Researcher: How can a nanobody grip a site that mixes greasy helical surface with acidic and basic side chains? The target is an RNA-binding protein from Cyanophyceae, possibly one domain of it.

Target: MDDKVQQGESWLENLLQLSGLDASVKHEAAHMADDGSCWIEIDASSLTPEQIQALTGSHGEVLDSMQYLINTTLNLGKQEGSQQPYTIELNGYRARRQAELKQIAENAVNRVLETGEEYEIPSLSSAERRQVHTYLKDYEHIKTESRGQEPDRRLVVRRLD

Starting nanobody: QVQLQESGGGLVQAGGSLRLSCKASGITISDIAMTWYRQAPGKERELVALIIPGGFTLTVDSVKGRFTISRDNVQNTVYLEMNNLKPEDTAVYYCNAHDEETGKQYWGQGTQVTVSS

Backbone model:
């Protein structure tokens, strides 16, 4: 197996150990995705629901922060061709939330196209707003932007034209 | 525009203390990871401490018990409290943030910490 997978798993296990959690990486779930990202998963079987919630955050912000840190730390100082993107998953959170965000985005588009009025999606994290922006960027007649300040920052979907 | 401004560095004698500040503008720090790195002359930049949403913090073993990272969400500022400083802590200290909405990361210019024996 690729030494990039082992590096990612070791880094994440070290982070979890330093945090004081008795958690490990689910090594059998590690794989290279089609987009080149190395997926590593925290083993939820040894964690209480409270610990899972703490590692995830209400909108995935804790998990996203760990993912940002692994990518920044393991790629710091590496040349362009040597960089390896990583994705950290816990308890299927990313798959479930991605489906939810896709449905939220599609509902917003339908509302905008039916009414002609802009539609606000509240209560998304910064990472979730990025995912919705990305999902909707290819819609020809739709524009998105974020308005306001945290915690009230919201994604606005509107018709282009 | 997103900006990070470090301050609080300087010259201090071994055993002394410093408090570094990283004031952010254009980005709200409560929902993102904030990180301190340092770079000693001739060495690679290394992680020193981090704080993420939910209040989880980490400091590396070489500074554990001496350095504490914290943040003030009202002032949008991250701190690195450095106590019992050693000459080995001499480095430029950098603050880092990641804008989740754009995918960009931001670095401050760095603040010099020099610990004399």
């Amino acid at each position: 197996m690729d030494d990039k997978v082992q590096q990612g798993e070791s880094w994440l296990e070290n982070l979890l150990q330093l945090s004081g959690l008795d958690a490990s990486v689910k090594h059998e779930a590690a794989h290279m995705a089609d987009d080149g990202s190395c997926w590593i998963e925290i083993d939820a079987s040894s964690l209480t629901p409270e610990q899972i919630q703490a590692l995830t955050g209400s909108h995935g912000e804790v998990l996203d922060s760990m993912q940002y840190l692994i990518n920044t730390t393991l790629n710091l100082g590496k040349q362009e061709g040597s960089q390896q993107p990583y994705t950290i998953e816990l308890n299927g959170y990313r798959a479930r939330r991605q489906a939810e965000l896709k449905q939220i985005a599609e509902n917003a588009v339908n509302r905008v196209l039916e009414t002609g009025e802009e539609y606000e999606i509240p209560s998304l994290s910064s990472a979730e707003r990025r995912q919705v922006h990305t999902y909707l960027k290819d819609y020809e007649h739709i524009k998105t932007e974020s308005r306001g300040q945290e915690p009230d920052r919201r994604l606005v979907v509107r018709r282009l034209d | 525009q997103v900006q990070l401004q470090e301050s609080g560095g300087g010259l201090v004698q071994a055993g002394g203390s410093l408090r570094l500040s990283c004031k952010a503008s254009g980005i709200t720090i409560s929902d993102i990871a904030m990180t301190w790195y340092r770079q000693a002359p001739g060495k690679e930049r290394e992680l020193v401490a981090l704080i993420i949403p939910g209040g989880f913090t980490l400091t590396v073993d070489s500074v554990k018990g001496r350095f504490t990272i914290s943040r003030d969400n009202v002032q949008n500022t991250v701190y690195l409290e450095m106590n019992n400083l050693k000459p080995e802590d001499t480095a430029v200290y950098y603050c880092n943030a990641h804008d989740e909405e754009t995918g960009k990361q931001y670095w401050g210019q760095g603040t010099q910490v020099t610990v004399s024996s």

Modeller: It has to bury nonpolar surface without stranding charges. All structures and outcomes here are model predictions, and experiments might show different effects on binding. Numbering runs sequentially along each chain, without an antibody scheme. Each round alters the best design so far, the reference, beginning with this nanobody, which has no reliable pose.

Researcher: What comes of I52T in CDR2 with N96R in CDR3?

Modeller: Neither original residue has contacts we can trust. The pair ranks lower, and with the pose still uncertain, no structural reason emerges.

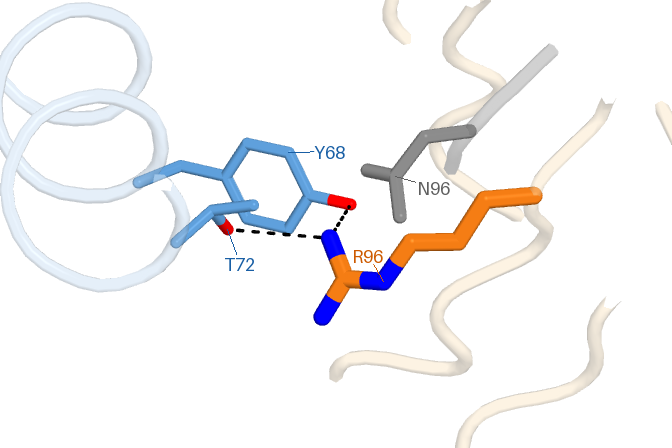
N96R near target Tyr68 and Thr72, with the old side chain gray, the new one orange and target residues blue, as in all close-ups. Dashes in these pictures mark polar contacts in a single prediction; the discussion ignores those that don't recur across predictions.

Researcher: And D31N, in CDR1?

Modeller: Asp31 likewise has no known partner. This ranks higher and becomes the reference. A pose appears, with Asn31 against the target's Glu61, so removing a negative charge may relieve repulsion.

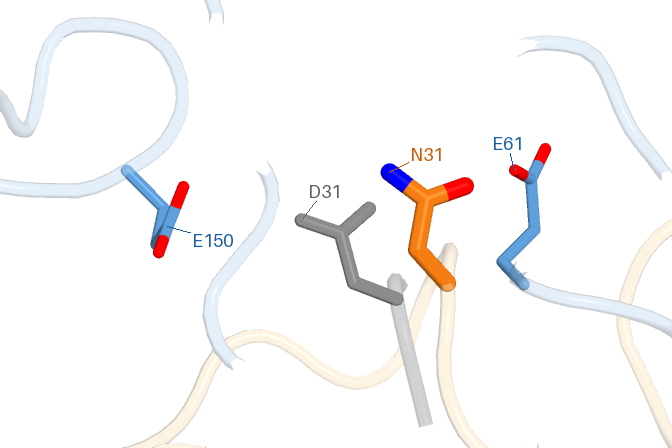
D31N with target Glu61 and Glu150.

Researcher: What about A33I in CDR1, with E100L and G103E in CDR3?

Modeller: Ala33 touches target Ser65 and Leu69, Glu100 meets Ser126 and Ala127, and Gly103 grazes Arg130. The trio ranks higher and is kept. In a shifted pose, Ile33 rests on target Ser65 and Tyr68, and Leu100 on Asp64 and Tyr68. Glu103 hydrogen-bonds to Ser126 and forms a salt bridge with Arg130. Nonpolar packing and charge pairing could both help, but their shares are unknown.

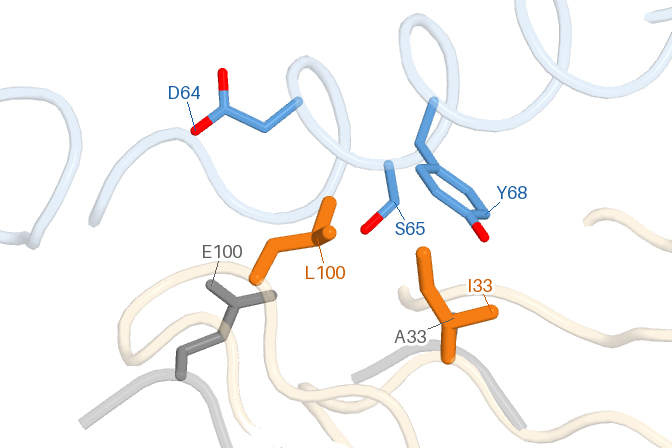
E100L and A33I with target Asp64, Ser65 and Tyr68, the old binder laid onto the new pose.

Researcher: How do I52V and L58Y fare in CDR2?

Modeller: Ile52 lies against target Ser65, Met66 and Leu69, and Leu58 against Leu69 and Thr73. The variant ranks far lower. Tyr58 keeps both partners, while Val52 reaches only Ser65. Lost packing or a poorly accommodated hydroxyl could be responsible.

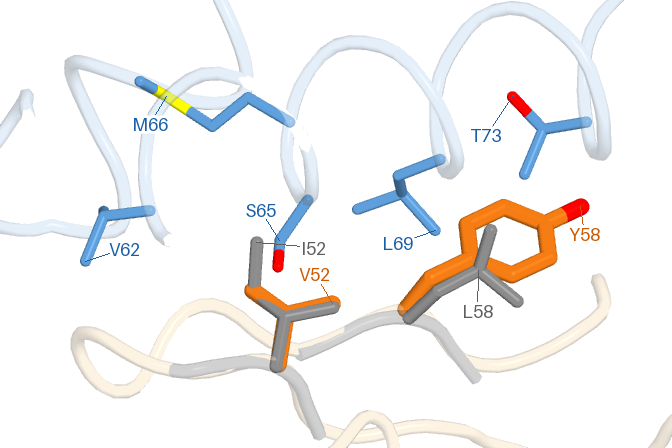
L58Y and I52V with target Val62, Ser65, Met66, Leu69 and Thr73.

Researcher: Suppose we combine N31P, F56L and L100D.

Modeller: Asn31 contacts target Glu61, and Leu100 contacts Asp64 and Tyr68. Phe56, in CDR2, nestles among Leu15, Ser19, Leu55 and Met66. This ranks much lower, with no dependable pose. Shrinking Phe56, placing an acid near target Asp64 and constraining CDR1 with proline are all plausible costs.

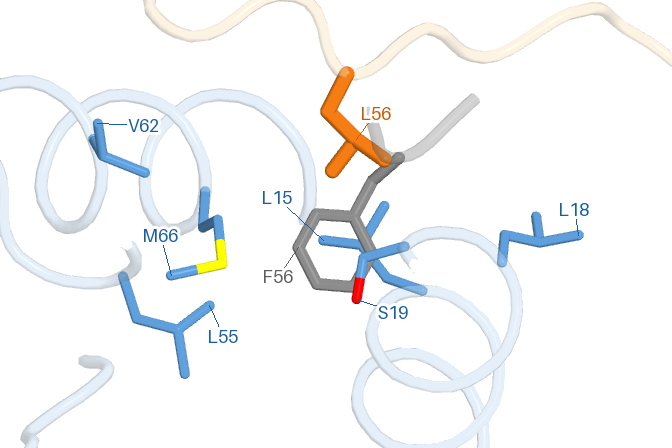
F56L with target Leu15, Leu18, Ser19, Leu55, Val62 and Met66.

Researcher: What does I52G do alone?

Modeller: It removes the side chain covering target Ser65, Met66 and Leu69. The design ranks far lower and loses its pose, suggesting that this reference depends on that packing.

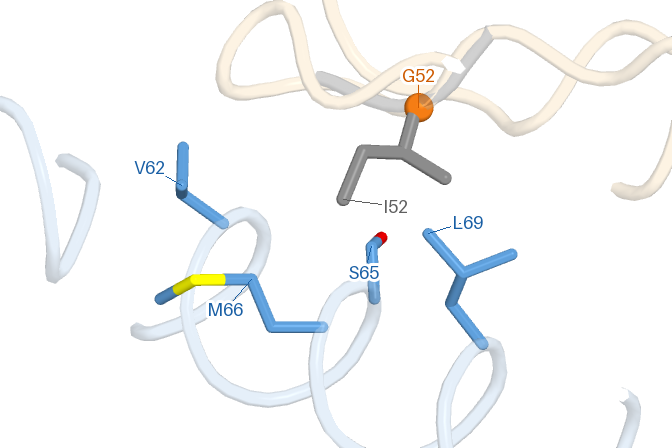
I52G with target Val62, Ser65, Met66 and Leu69, the variant laid onto the earlier pose.

Researcher: And F56S, H98W, L100H and E101T together?

Modeller: Phe56 occupies the patch around target Leu15 and Met66, His98 and Leu100 both touch Tyr68, and Glu101 meets Ser125 and makes a backbone hydrogen bond with Ser126. They rank far lower, leaving no credible pose. Serine cannot replace a phenyl ring's nonpolar surface, though any of these substitutions could contribute.

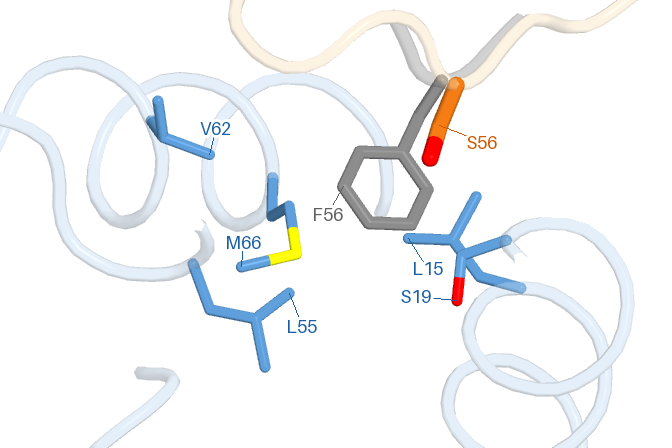
F56S with target Leu15, Ser19, Leu55, Val62 and Met66, the variant laid onto the earlier pose.

Researcher: What if I52G comes with L58F?

Modeller: Ile52 still covers target Ser65, Met66 and Leu69, and Leu58 touches Leu69 and Thr73. This pair ranks higher and is carried forward. Gly52 only brushes Ser65, while Phe58 bridges Leu15 and Leu69. The pose shifts, bringing framework Tyr37 and Leu47 onto target Thr72 and Leu69, and moving Asn31 from Glu61 to Glu150. Since I52G alone ranks far lower, Phe58 makes the difference, perhaps by using room that glycine frees.

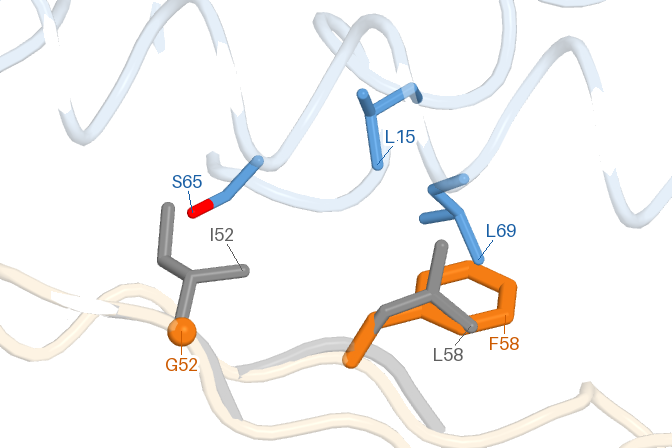
L58F and I52G with target Leu15, Ser65 and Leu69, the old binder laid onto the new pose.

Researcher: Where do L50T in CDR2 and T102I in CDR3 lead?

Modeller: Leu50 sits on target Tyr68 and Leu69, and Thr102 hardly reaches Arg130. The result ranks far lower. Ile102 gains Glu150 and Pro151, but Thr50 loses Tyr68, and the pose moves, undoing those framework contacts. Thinner packing on the helix may outweigh the gain.

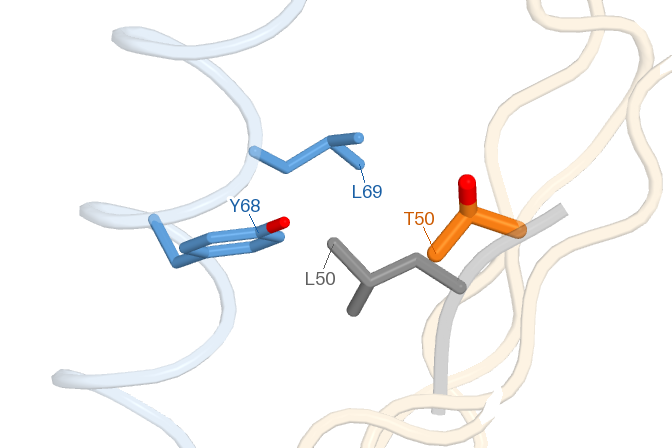
L50T with target Tyr68 and Leu69.

Researcher: How about Q105N in CDR3?

Modeller: Gln105 hydrogen-bonds to target Tyr68. The shorter amide ranks higher, giving a new reference. Yet Asn105 scarcely touches Tyr68, and the binder's Leu47 loses contact with Thr72. The contacts don't explain this improvement.

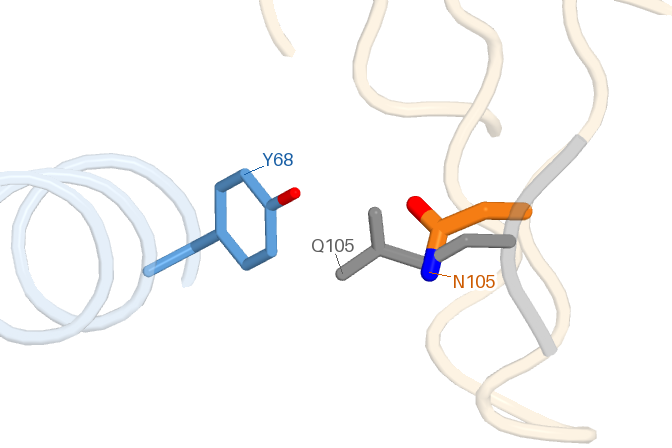
Q105N with target Tyr68.

Researcher: And P53K in CDR2?

Modeller: Pro53 leans on target Glu61. Lysine ranks lower. It keeps that contact and adds a backbone hydrogen bond to Ser65, but forms no salt bridge, and the binder's Thr28 and Asn31 lose Glu150. Proline's rigidity may help position the loops.

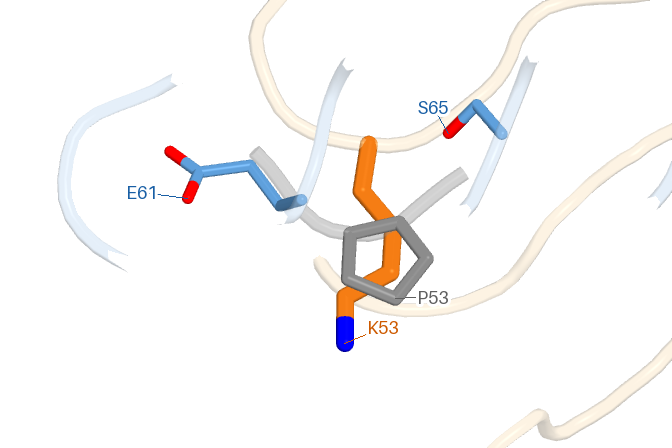
P53K with target Glu61 and Ser65.

Researcher: What happens with G52L?

Modeller: Gly52 makes only glancing contact with target Ser65. Leucine ranks much lower, without a trustworthy pose. Earlier references accommodate isoleucine here, but the arrangement with Phe58 probably leaves too little room.

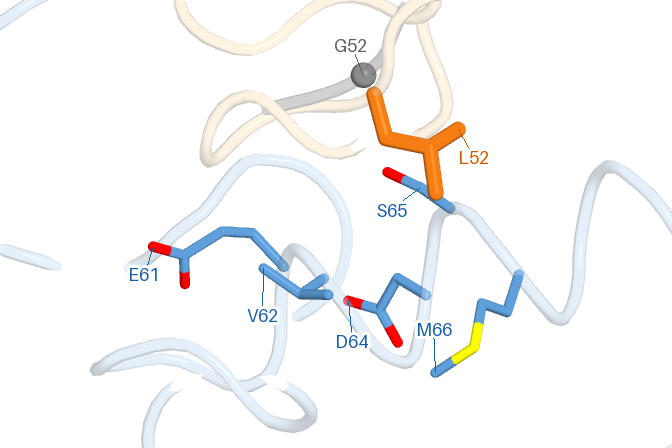
G52L with target Glu61, Val62, Asp64, Ser65 and Met66, the variant laid onto the earlier pose.

Researcher: Take I33F, F58D, E101Q and N105I together.

Modeller: Ile33 rests on target Tyr68, which Asn105 skims, and Phe58 covers Leu15 and Leu69. Glu101 now forms salt bridges with Arg129 and Arg153 and a hydrogen bond to Ser146. The combination ranks far lower, and no pose holds. Putting a charge against leucines and neutralizing the arginines' partner both look costly, though neither is isolated.

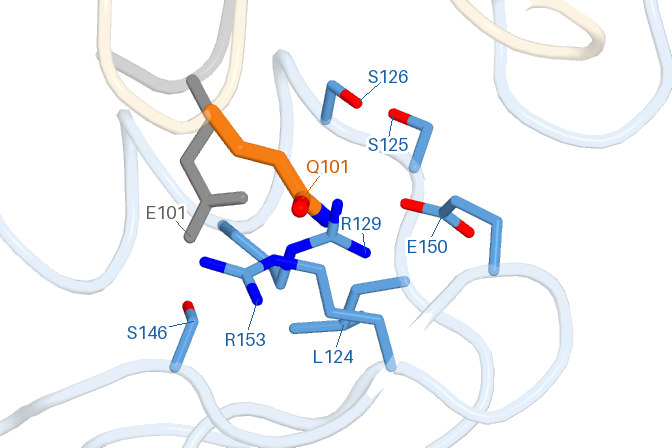
E101Q with target Leu124, Ser125, Ser126, Arg129, Ser146, Glu150 and Arg153, the variant laid onto the earlier pose.

Researcher: What of reverting two positions, with I33A and E103G?

Modeller: Ile33 contacts target Tyr68, and Glu103 pairs with Arg130. The reversion ranks far lower and has no reliable pose. That packing, the salt bridge or both probably help hold the nanobody in place.

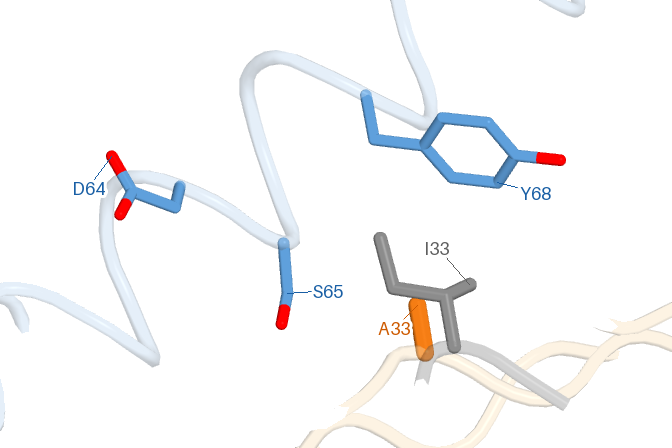
I33A with target Asp64, Ser65 and Tyr68.

Researcher: And E101Y on its own?

Modeller: Glu101 links target Arg129, Arg153 and Ser146, and touches Ser126. Tyrosine ranks lower. It lies against Leu124 and Ser125, with a backbone hydrogen bond to Ser126, but both salt bridges vanish, as do CDR1's contacts with Glu150. A carboxylate seems to suit this basic patch better than a ring.

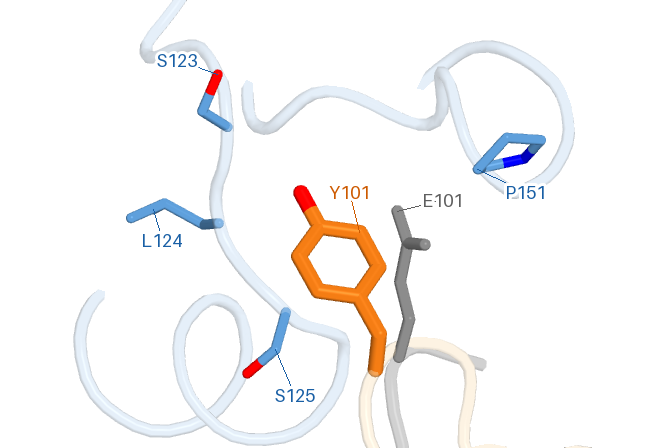
E101Y with target Ser123, Leu124, Ser125 and Pro151, the old binder laid onto the new pose.

Researcher: How do N31S, I32Y, T57I and K104E fare?

Modeller: Asn31 hydrogen-bonds to target Glu150, while Ile32, Thr57 and Lys104 have no lasting target contact. The set ranks higher and is kept. Ser31 still touches Glu150, without the hydrogen bond, and the other three remain unengaged. The binder's Glu101 gains a hydrogen bond to target His133, so the benefit may be indirect, and no single substitution can be credited.

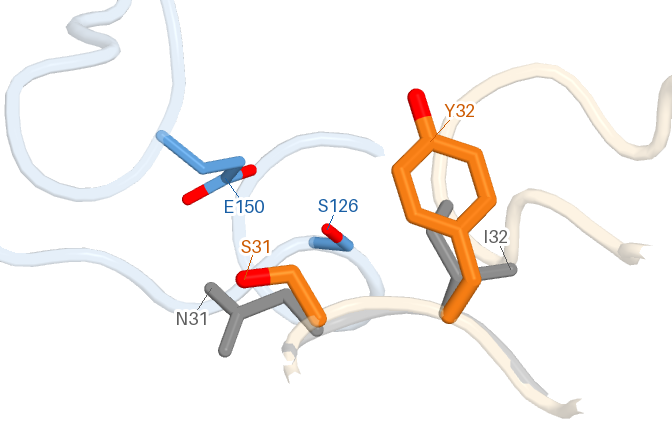
N31S and I32Y with target Ser126 and Glu150.

Researcher: Which design is best overall?

Modeller: That one. It ranks far higher than the start, and its interface is predicted with confidence.

Final nanobody: QVQLQESGGGLVQAGGSLRLSCKASGITISSYIMTWYRQAPGKERELVALIGPGGFIFTVDSVKGRFTISRDNVQNTVYLEMNNLKPEDTAVYYCNAHDLETEENYWGQGTQVTVSS

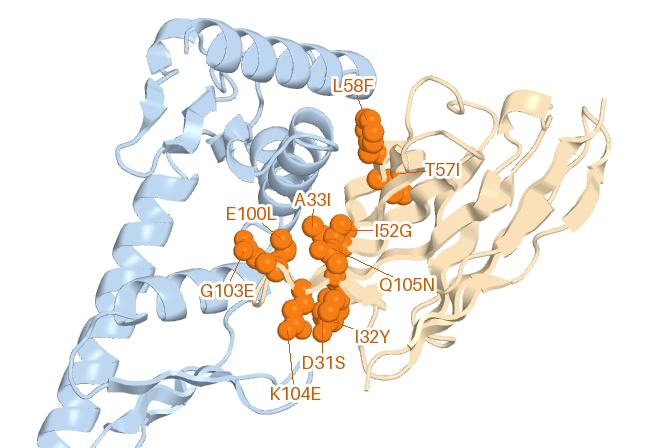
The final complex, with the target pale blue, the binder pale orange and side chains that differ from the start as orange spheres.

Researcher: So what does this target want from a binder?

Modeller: The predictions favor broad nonpolar packing alongside acidic anchors. The binder's Phe56 and Phe58 cover the patch around target Leu15 and Leu69, while Ile33, Leu47, Leu50 and His98 surround Tyr68 and Leu69. Binder Glu101 pairs with target Arg129 and Arg153, and Glu103 with Arg130. They also favor glycine at binder position 52 when Phe58 is present, proline at 53 and a small, neutral polar residue at 31.

They disfavor bulk at 52 alongside Phe58, and losing the acid at 101. Smaller or polar residues at 33, 50, 56 and 58 also look best avoided, although that evidence comes from combined substitutions.